The target is PurS, a bacterial subunit of phosphoribosylformylglycinamidine synthase.

Target sequence: MKVRVHIFLKPGVLDVQGKAVEGALKGLGWTGVSNARVGKLIELDLEGVEDPAAEAKKMCESLLANTVIESYRVELA

Starting nanobody, numbered sequentially along the chain: QVQLQESGGGLVQAGGSLRLSCAASGTSFSDNDRGWYRQAPGKEREFVAAILKKGNIEYADSVKGRFTISRDNAKNTVYLQMNSLKPEDTAVYYCAVEIPDDDPNVMYDYWGQGTQVTVSS

Here is the predicted structure of the unmutated complex.
């Protein structure tokens, strides 16, 4: 089964990479850009598990996400 | 295990109608938002319609007045009645359900396999 994990910073957490992207885009001429936020999308195939949602949560909390500063959504198909 | 299964797709002439169904299994979804999305080849998946847990209904502008979303909680099923179909409605139609975790920072999105809708001119 295909699993997609969308990982993003919680509201209020400073997004250093997002600020860098915003500045670079303004320097190239897109001066109307603001509030750039950068996240991760991790796609994988998961086989041989009874509860893919629970396993994906374990993966996120063990490795894929820093749960102090990030939230995540698990897409299951 | 939550599973969603779409049905009711097919080939139809422009101006015709189809009714899509999305049966869900694994748990009751009366307290969850349910929705329909579609994806044409080479395009991004786009929102079509949603029925929220509180009963509010939302439609994409492109389908307002032509499509109607409804639900049958006893059958754990959501429907999309599609009338006055146009060739631009041709796509794979997916149903989805959003299920929150006990942790408010965690959300699960379950998707069906999709059903093809083809509208010929």
């Amino acid at each position: 089964m295909k699993v997609r994990v969308h990982i993003f910073l919680k509201p209020g957490v400073l997004d250093v990479q997002g600020k860098a992207v915003e500045g670079a885009l303004k320097g190239l001429g897109w001066t109307g850009v603001s509030n750039a936020r950068v996240g991760k999308l991790i796609e994988l195939d998961l086989e041989g598990v009874e509860d893919p949602a629970a396993e994906a949560k374990k993966m996120c909390e063990s490795l894929l996400a820093n749960t102090v500063i990030e939230s995540y959504r698990v897409e299951l198909a | 295990q939550v599973q969603l299964q779409e049905s009711g797709g097919g080939l139809v002439q422009a101006g015709g109608s189809l009714r899509l169904s999305c049966a869900a299994s694994g748990t009751s979804f009366s307290d969850n938002d349910r929705g329909w999305y579609r994806q044409a080849p080479g395009k991004e998946r786009e929102f079509v319609a949603a029925i929220l847990k509180k009963g509010n209904i939302e439609y994409a502008d492109s389908v307002k007045g032509r499509f109607t979303i409804s639900r049958d909680n006893a059958k754990n099923t959501v429907y999309l009645q599609m009338n006055s179909l146009k060739p631009e409605d041709t796509a794979v139609y997916y149903c989805a359900v959003e299920i929150p975790d006990d942790d408010p920072n965690v959300m699960y999105d379950y998707w069906g396999q999709g059903t093809q809708v083809t509208v010929s001119s």

All structures and outcomes here are computed predictions, not laboratory measurements.

## Mutant 1: N105R

Binder N105, in the CDR3 loop, lies against target K10 and S71, hydrogen-bonding to S71 and, backbone to backbone, to Y72. What does N105R do?

Prediction: The mutant is expected to be a much weaker binder than the starting design, which remains the baseline. No reliable pose emerges. Arginine may be too long here, and its positive charge may repel target K10.

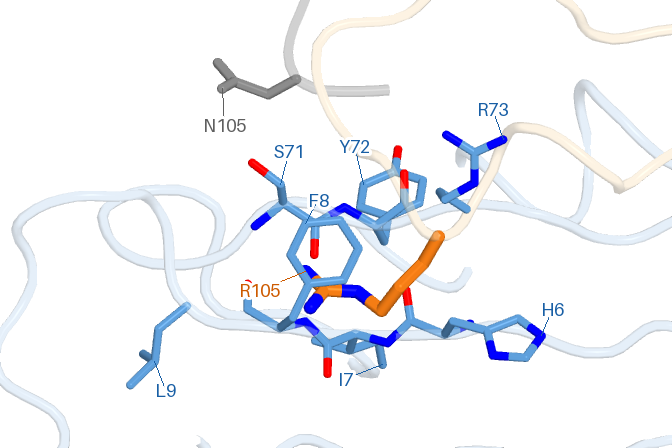
N105R overlaid on the baseline pose near target S71 and Y72, with the old side chain gray, the new one orange and target residues blue. Each close-up shows one of several predicted models, with close polar atoms joined by dashes; a bond that most other predictions lack is treated as absent in the text.

## Mutant 2: N105H and M107Y

Binder M107, also in CDR3, rests on target R73 and forms backbone hydrogen bonds with Y72 and V74. What if M107Y is combined with N105H, beside target K10 and S71?

Prediction: The pair is predicted to weaken binding and is dropped. Without a dependable pose, the contacts offer no explanation, and neither replacement can be singled out.

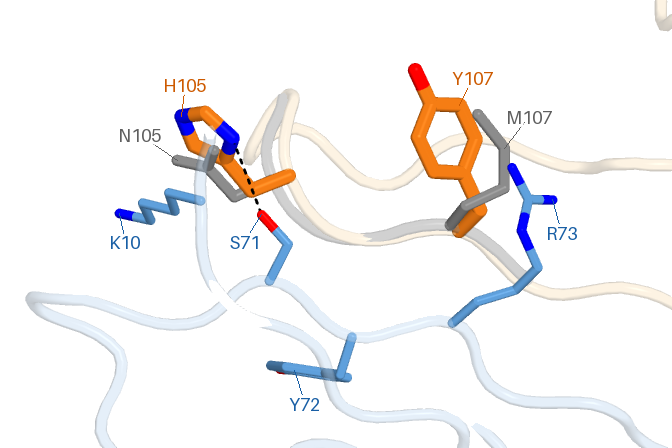
N105H and M107Y with target K10, S71, Y72 and R73.

## Mutant 3: M107Y and Y108I

Binder Y108 touches target A53, in a helix, and V74, in a strand. How does Y108I fare together with M107Y, over target R73?

Prediction: This mutant is expected to be a stronger binder and becomes the baseline. Y107 keeps methionine's contacts, while I108 adds target K57 to A53 and V74. Binder Y110 gains contact with A53, although some contacts go, including binder E98's salt bridge to R73. Isoleucine may fit better between helix and strand, but the credit belongs to the pair.

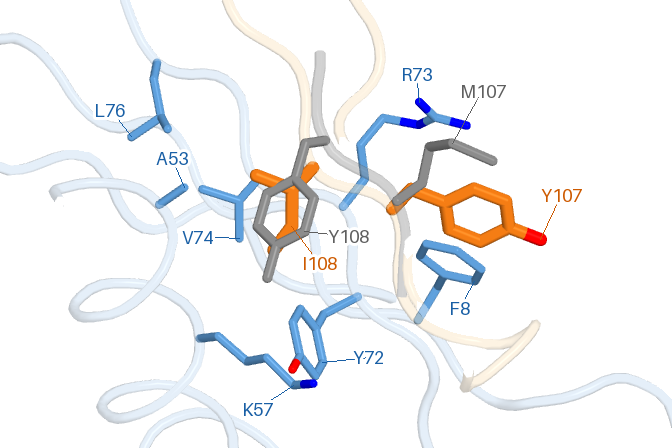
M107Y and Y108I with target A53, K57, R73 and V74.

## Mutant 4: Y107V

Binder Y107 lies on target R73, its backbone bonded to Y72 and V74. What happens with the smaller side chain of Y107V?

Prediction: Binding is predicted to strengthen, so V107 joins the baseline. The same contacts persist, and binder I99 now reaches target A53. Valine favors an extended backbone, which may steady the pairing with the target strand.

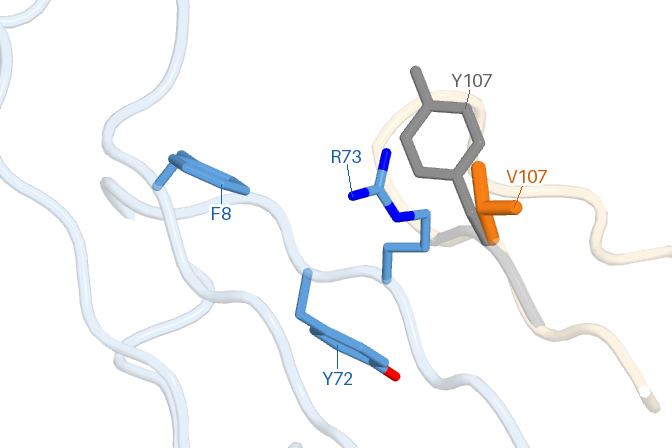
Y107V with target F8, Y72 and R73.

## Mutant 5: N105Q

Binder N105 still touches target K10 and hydrogen-bonds to S71 and Y72. What follows from N105Q, which lengthens the side chain but keeps its amide?

Prediction: A much weaker binder is expected, and N105 stays. Glutamine makes the same contacts, though binder I108 loses touch with target K57. The extra length may shift the loop, but the contacts hardly explain so large a drop.

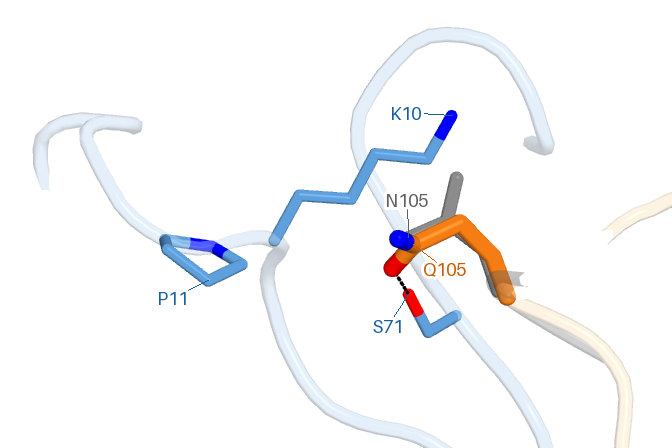
N105Q with target K10, P11 and S71.

## Mutant 6: D101A and Y110D

In CDR3, binder D101 forms a salt bridge with target K57. Binder Y110 covers target M1, A53 and L76 and hydrogen-bonds to the A53 backbone. What is the effect of D101A with Y110D?

Prediction: Together they are predicted to weaken binding sharply and are discarded. The model finds no convincing pose. Alanine cannot form the salt bridge, and aspartate puts charge on a largely nonpolar patch; either could be responsible.

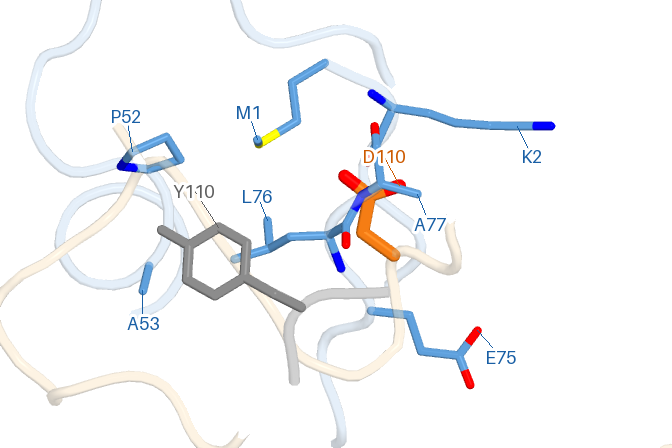
Y110D overlaid on the baseline pose near target M1, A53 and L76.

## Mutant 7: I99Q and I108T

Binder I99 in CDR3 touches target A53, while binder I108 nestles among A53, K57 and V74. How do the more polar I99Q and I108T compare?

Prediction: The mutant is expected to be a far weaker binder, so both isoleucines remain. Its placement is uncertain. Polar groups probably suit this hydrophobic contact poorly, though the two effects cannot be separated.

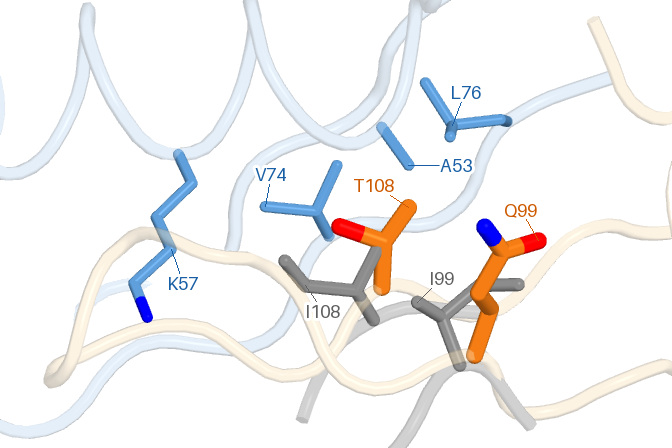
I99Q and I108T overlaid on the baseline pose near target A53, K57 and V74.

## Mutant 8: D101Y and N105K

Binder D101 pairs with target K57, and binder N105 sits against target K10 and S71. What comes of D101Y plus N105K?

Prediction: Binding is predicted to weaken greatly, leaving the baseline as it is. No trustworthy pose results. The lost salt bridge and a long, positive side chain beside target K10 are both plausible causes.

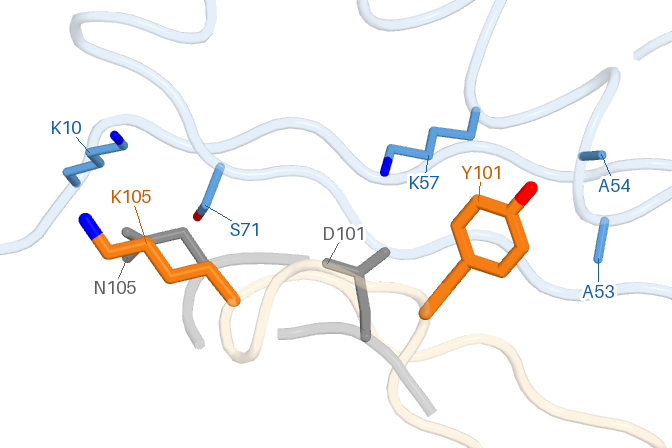
D101Y and N105K with target K10, K57 and S71.

## Mutant 9: I108F

Binder I108 contacts target A53, K57 and V74. What does the aromatic ring of I108F change?

Prediction: This replacement is expected to give a much weaker binder and is not kept. F108 retains A53 and V74 but misses K57, like the original tyrosine. Binder I99 leaves target A53, and binder Y110 loses M1 and its hydrogen bond to A53. Binder E98 regains its salt bridge to R73, but binder D103 approaches the like-charged target E61. The ring seems too bulky to let its neighbors settle.

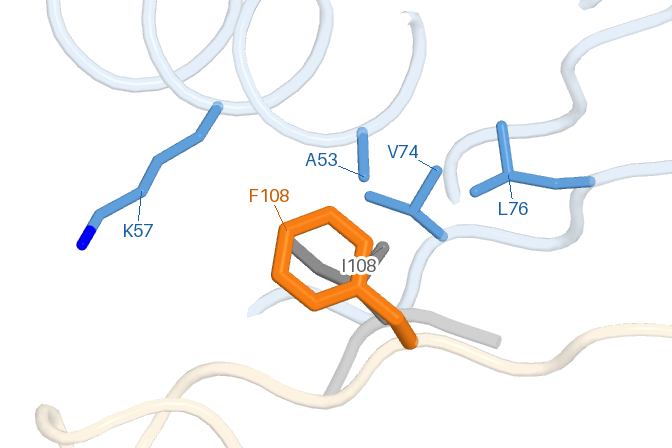
I108F with target A53, K57, V74 and L76.

## Mutant 10: D109E

Binder D109 in CDR3 forms backbone hydrogen bonds with target V74 and L76. Does the longer acid of D109E make a difference?

Prediction: Binding is predicted to stay about the same, and the baseline keeps D109. E109 preserves the backbone bonds and forms a salt bridge with target R73, while binder framework residue R45 nears the like-charged target R4. These effects may cancel, or an exposed salt bridge may simply add little.

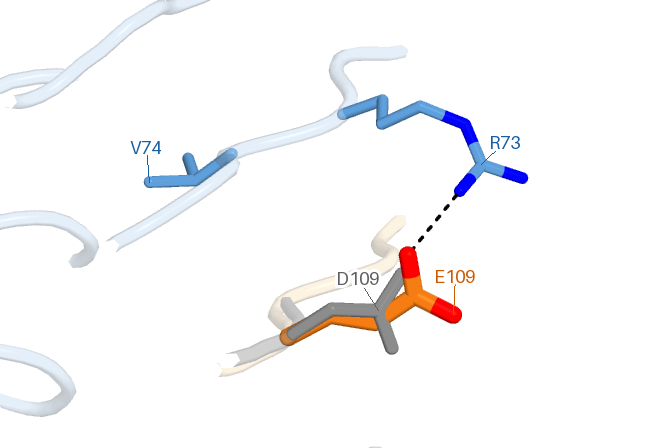
D109E with target R73 and V74.

## Mutant 11: I108V and Y110W

Binder I108 meets target A53, K57 and V74, and binder Y110 meets target M1, A53 and L76. What if I108V shrinks one while Y110W enlarges the other?

Prediction: A far weaker binder is expected, so neither is adopted. V108 touches only K57. W110 reaches M1, P52 and L76 but lacks tyrosine's packing and hydrogen bond at A53, which binder I99 also leaves. Uncovering target A53 probably matters, whichever replacement causes it.

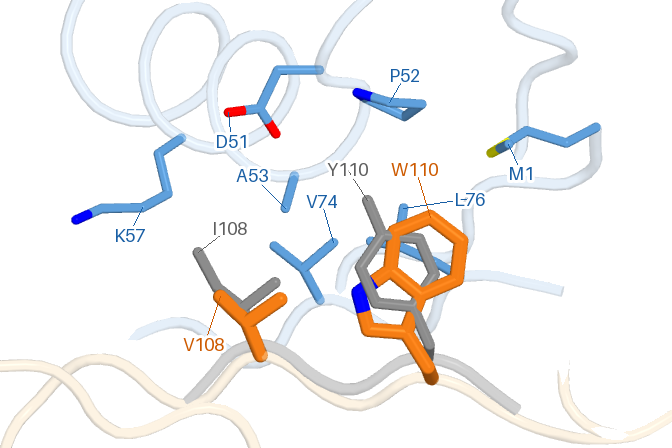
I108V and Y110W with target M1, P52, A53, K57 and V74.

## Mutant 12: D101S and I108S

Binder D101 and I108 both engage target K57, and I108 also touches A53 and V74. How does the design respond to D101S and I108S?

Prediction: The two serines are predicted to weaken binding severely and are set aside. No pose can be assigned with confidence. Serine offers neither a negative charge nor much hydrophobic surface, and either loss may contribute.

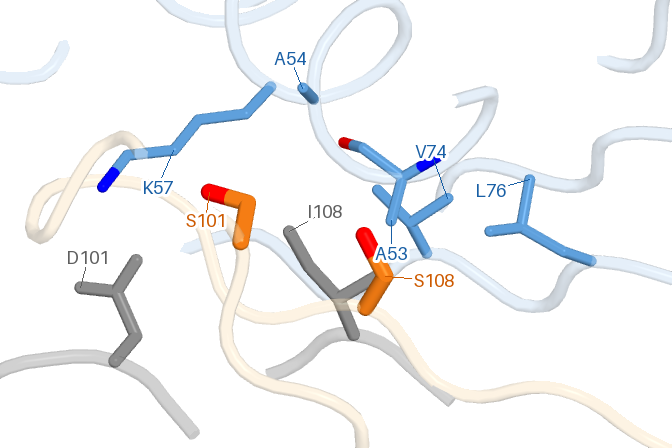
D101S and I108S overlaid on the baseline pose near target A53, K57 and V74.

## Mutant 13: E58K and N105H

Binder E58, in CDR2, has no lasting contact with the target. Binder N105 touches target K10, S71 and Y72. What do E58K and N105H do together?

Prediction: The mutant is expected to be a stronger binder and becomes the baseline. K58 also makes no consistent contact, and H105 reproduces asparagine's interactions, so the contacts do not explain the gain. Histidine's compact ring may suit this spot, but neither replacement is tested alone, and N105H was also part of the weaker mutant 2.

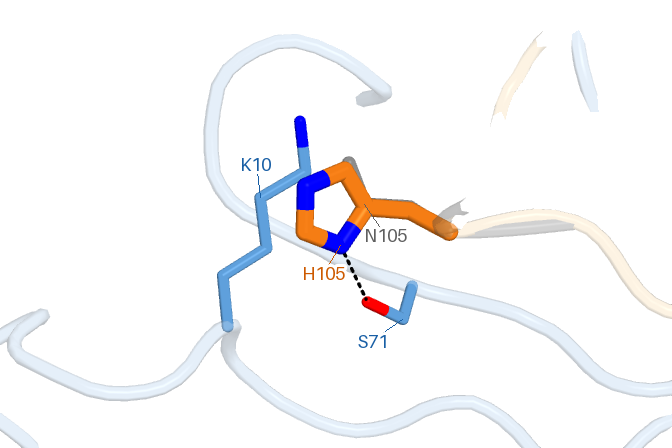
N105H with target K10 and S71.

## Mutant 14: I99V and V107M

Binder I99 rests on target A53, and binder V107 lies over target R73 with its backbone bonded to Y72 and V74. What results from I99V with V107M, which restores the starting methionine?

Prediction: The combination is predicted to weaken binding considerably and is not carried forward. M107 keeps valine's contacts, but V99 falls short of A53, and binder Y110 loses its hold on target M1 and A53. A shorter residue at 99, a more flexible one at 107, or both may loosen the loop.

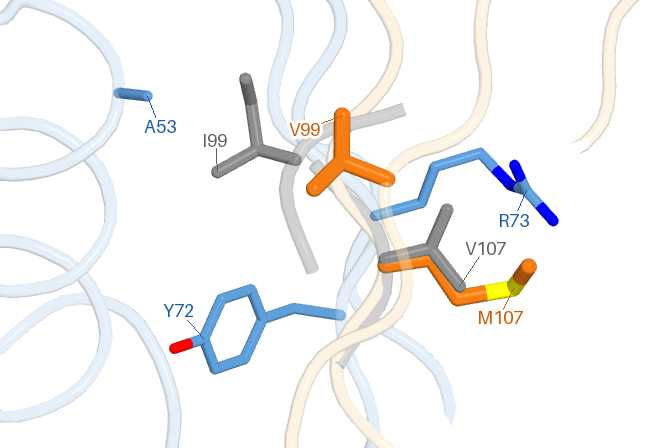
I99V and V107M with target A53, Y72 and R73.

## Mutant 15: H105D and V106M

Binder H105 lies against target K10 and hydrogen-bonds to S71, and its neighbor V106 rests on target Y72. Where do H105D and V106M lead?

Prediction: A much weaker binder is expected, and the baseline stands. D105 gains a salt bridge with K10 and keeps the backbone bond to Y72, but loses S71. M106 adds target T67, and binder I108 adds target L76. The S71 contact may be worth more than these additions, or methionine may fit poorly.

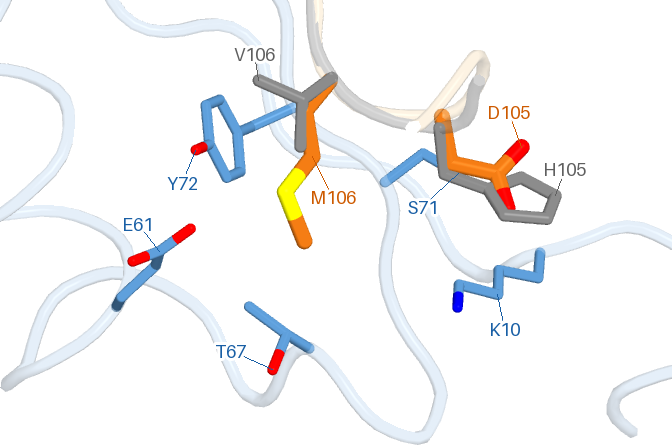
H105D and V106M with target K10, T67, S71 and Y72.

## Mutant 16: D101R and Y110I

Binder D101 forms its salt bridge with target K57, while binder Y110 spans target M1, A53 and L76. What about D101R with Y110I?

Prediction: Binding is predicted to weaken steeply, so both are dropped. The model settles on no credible pose. Arginine may repel K57, and isoleucine lacks tyrosine's reach and hydroxyl group.

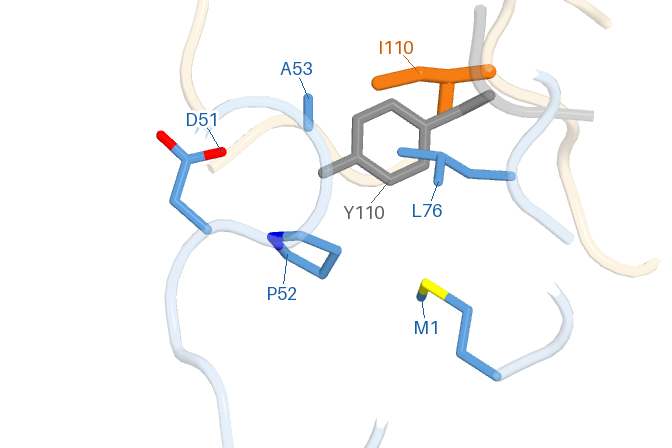
Y110I with target M1, P52, A53 and L76.

## The final design

The best design is mutant 13, which carries E58K, N105H, M107V and Y108I relative to the start and is expected to be a much stronger binder.

Final sequence: QVQLQESGGGLVQAGGSLRLSCAASGTSFSDNDRGWYRQAPGKEREFVAAILKKGNIKYADSVKGRFTISRDNAKNTVYLQMNSLKPEDTAVYYCAVEIPDDDPHVVIDYWGQGTQVTVSS

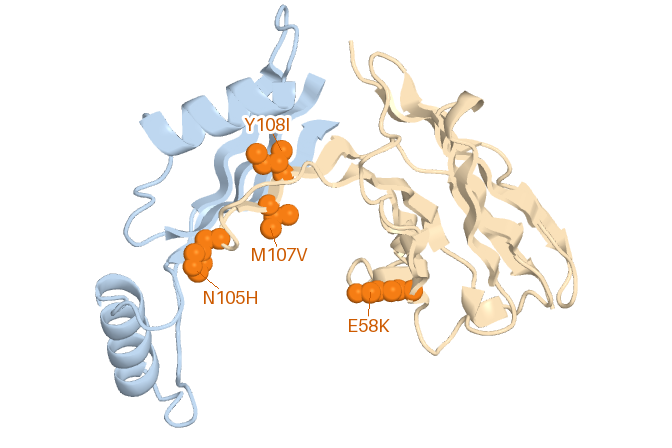
The final complex, with the target pale blue, the binder pale orange and the changed side chains as orange spheres.

## What PurS wants from a binder

The predictions favor a CDR3 that runs alongside the target strand, with binder positions 105, 107 and 109 and framework W111 making backbone hydrogen bonds to target Y72, V74 and L76. Valine is preferred to tyrosine at 107, and V106 rests on target Y72.

Around target A53, they favor closely fitted hydrophobic packing: isoleucine at binder positions 99 and 108, and tyrosine at 110 to cover target M1 and L76 and hydrogen-bond to the A53 backbone. Phenylalanine at 108 is disfavored, as are the tested pairs with smaller or polar residues there.

At binder position 105, they favor a compact hydrogen-bonding residue against target S71, either asparagine or, in the final context, histidine. Long side chains are best avoided.

Binder D101, D109 and R45 complement target K57, R73 and E75. Every mutant lacking D101 is predicted to bind much more weakly, though each carries a second replacement, and position 109 accepts either acid. A new salt bridge does not by itself bring a predicted gain, so the backbone pairing and the packing around target A53 appear to come first.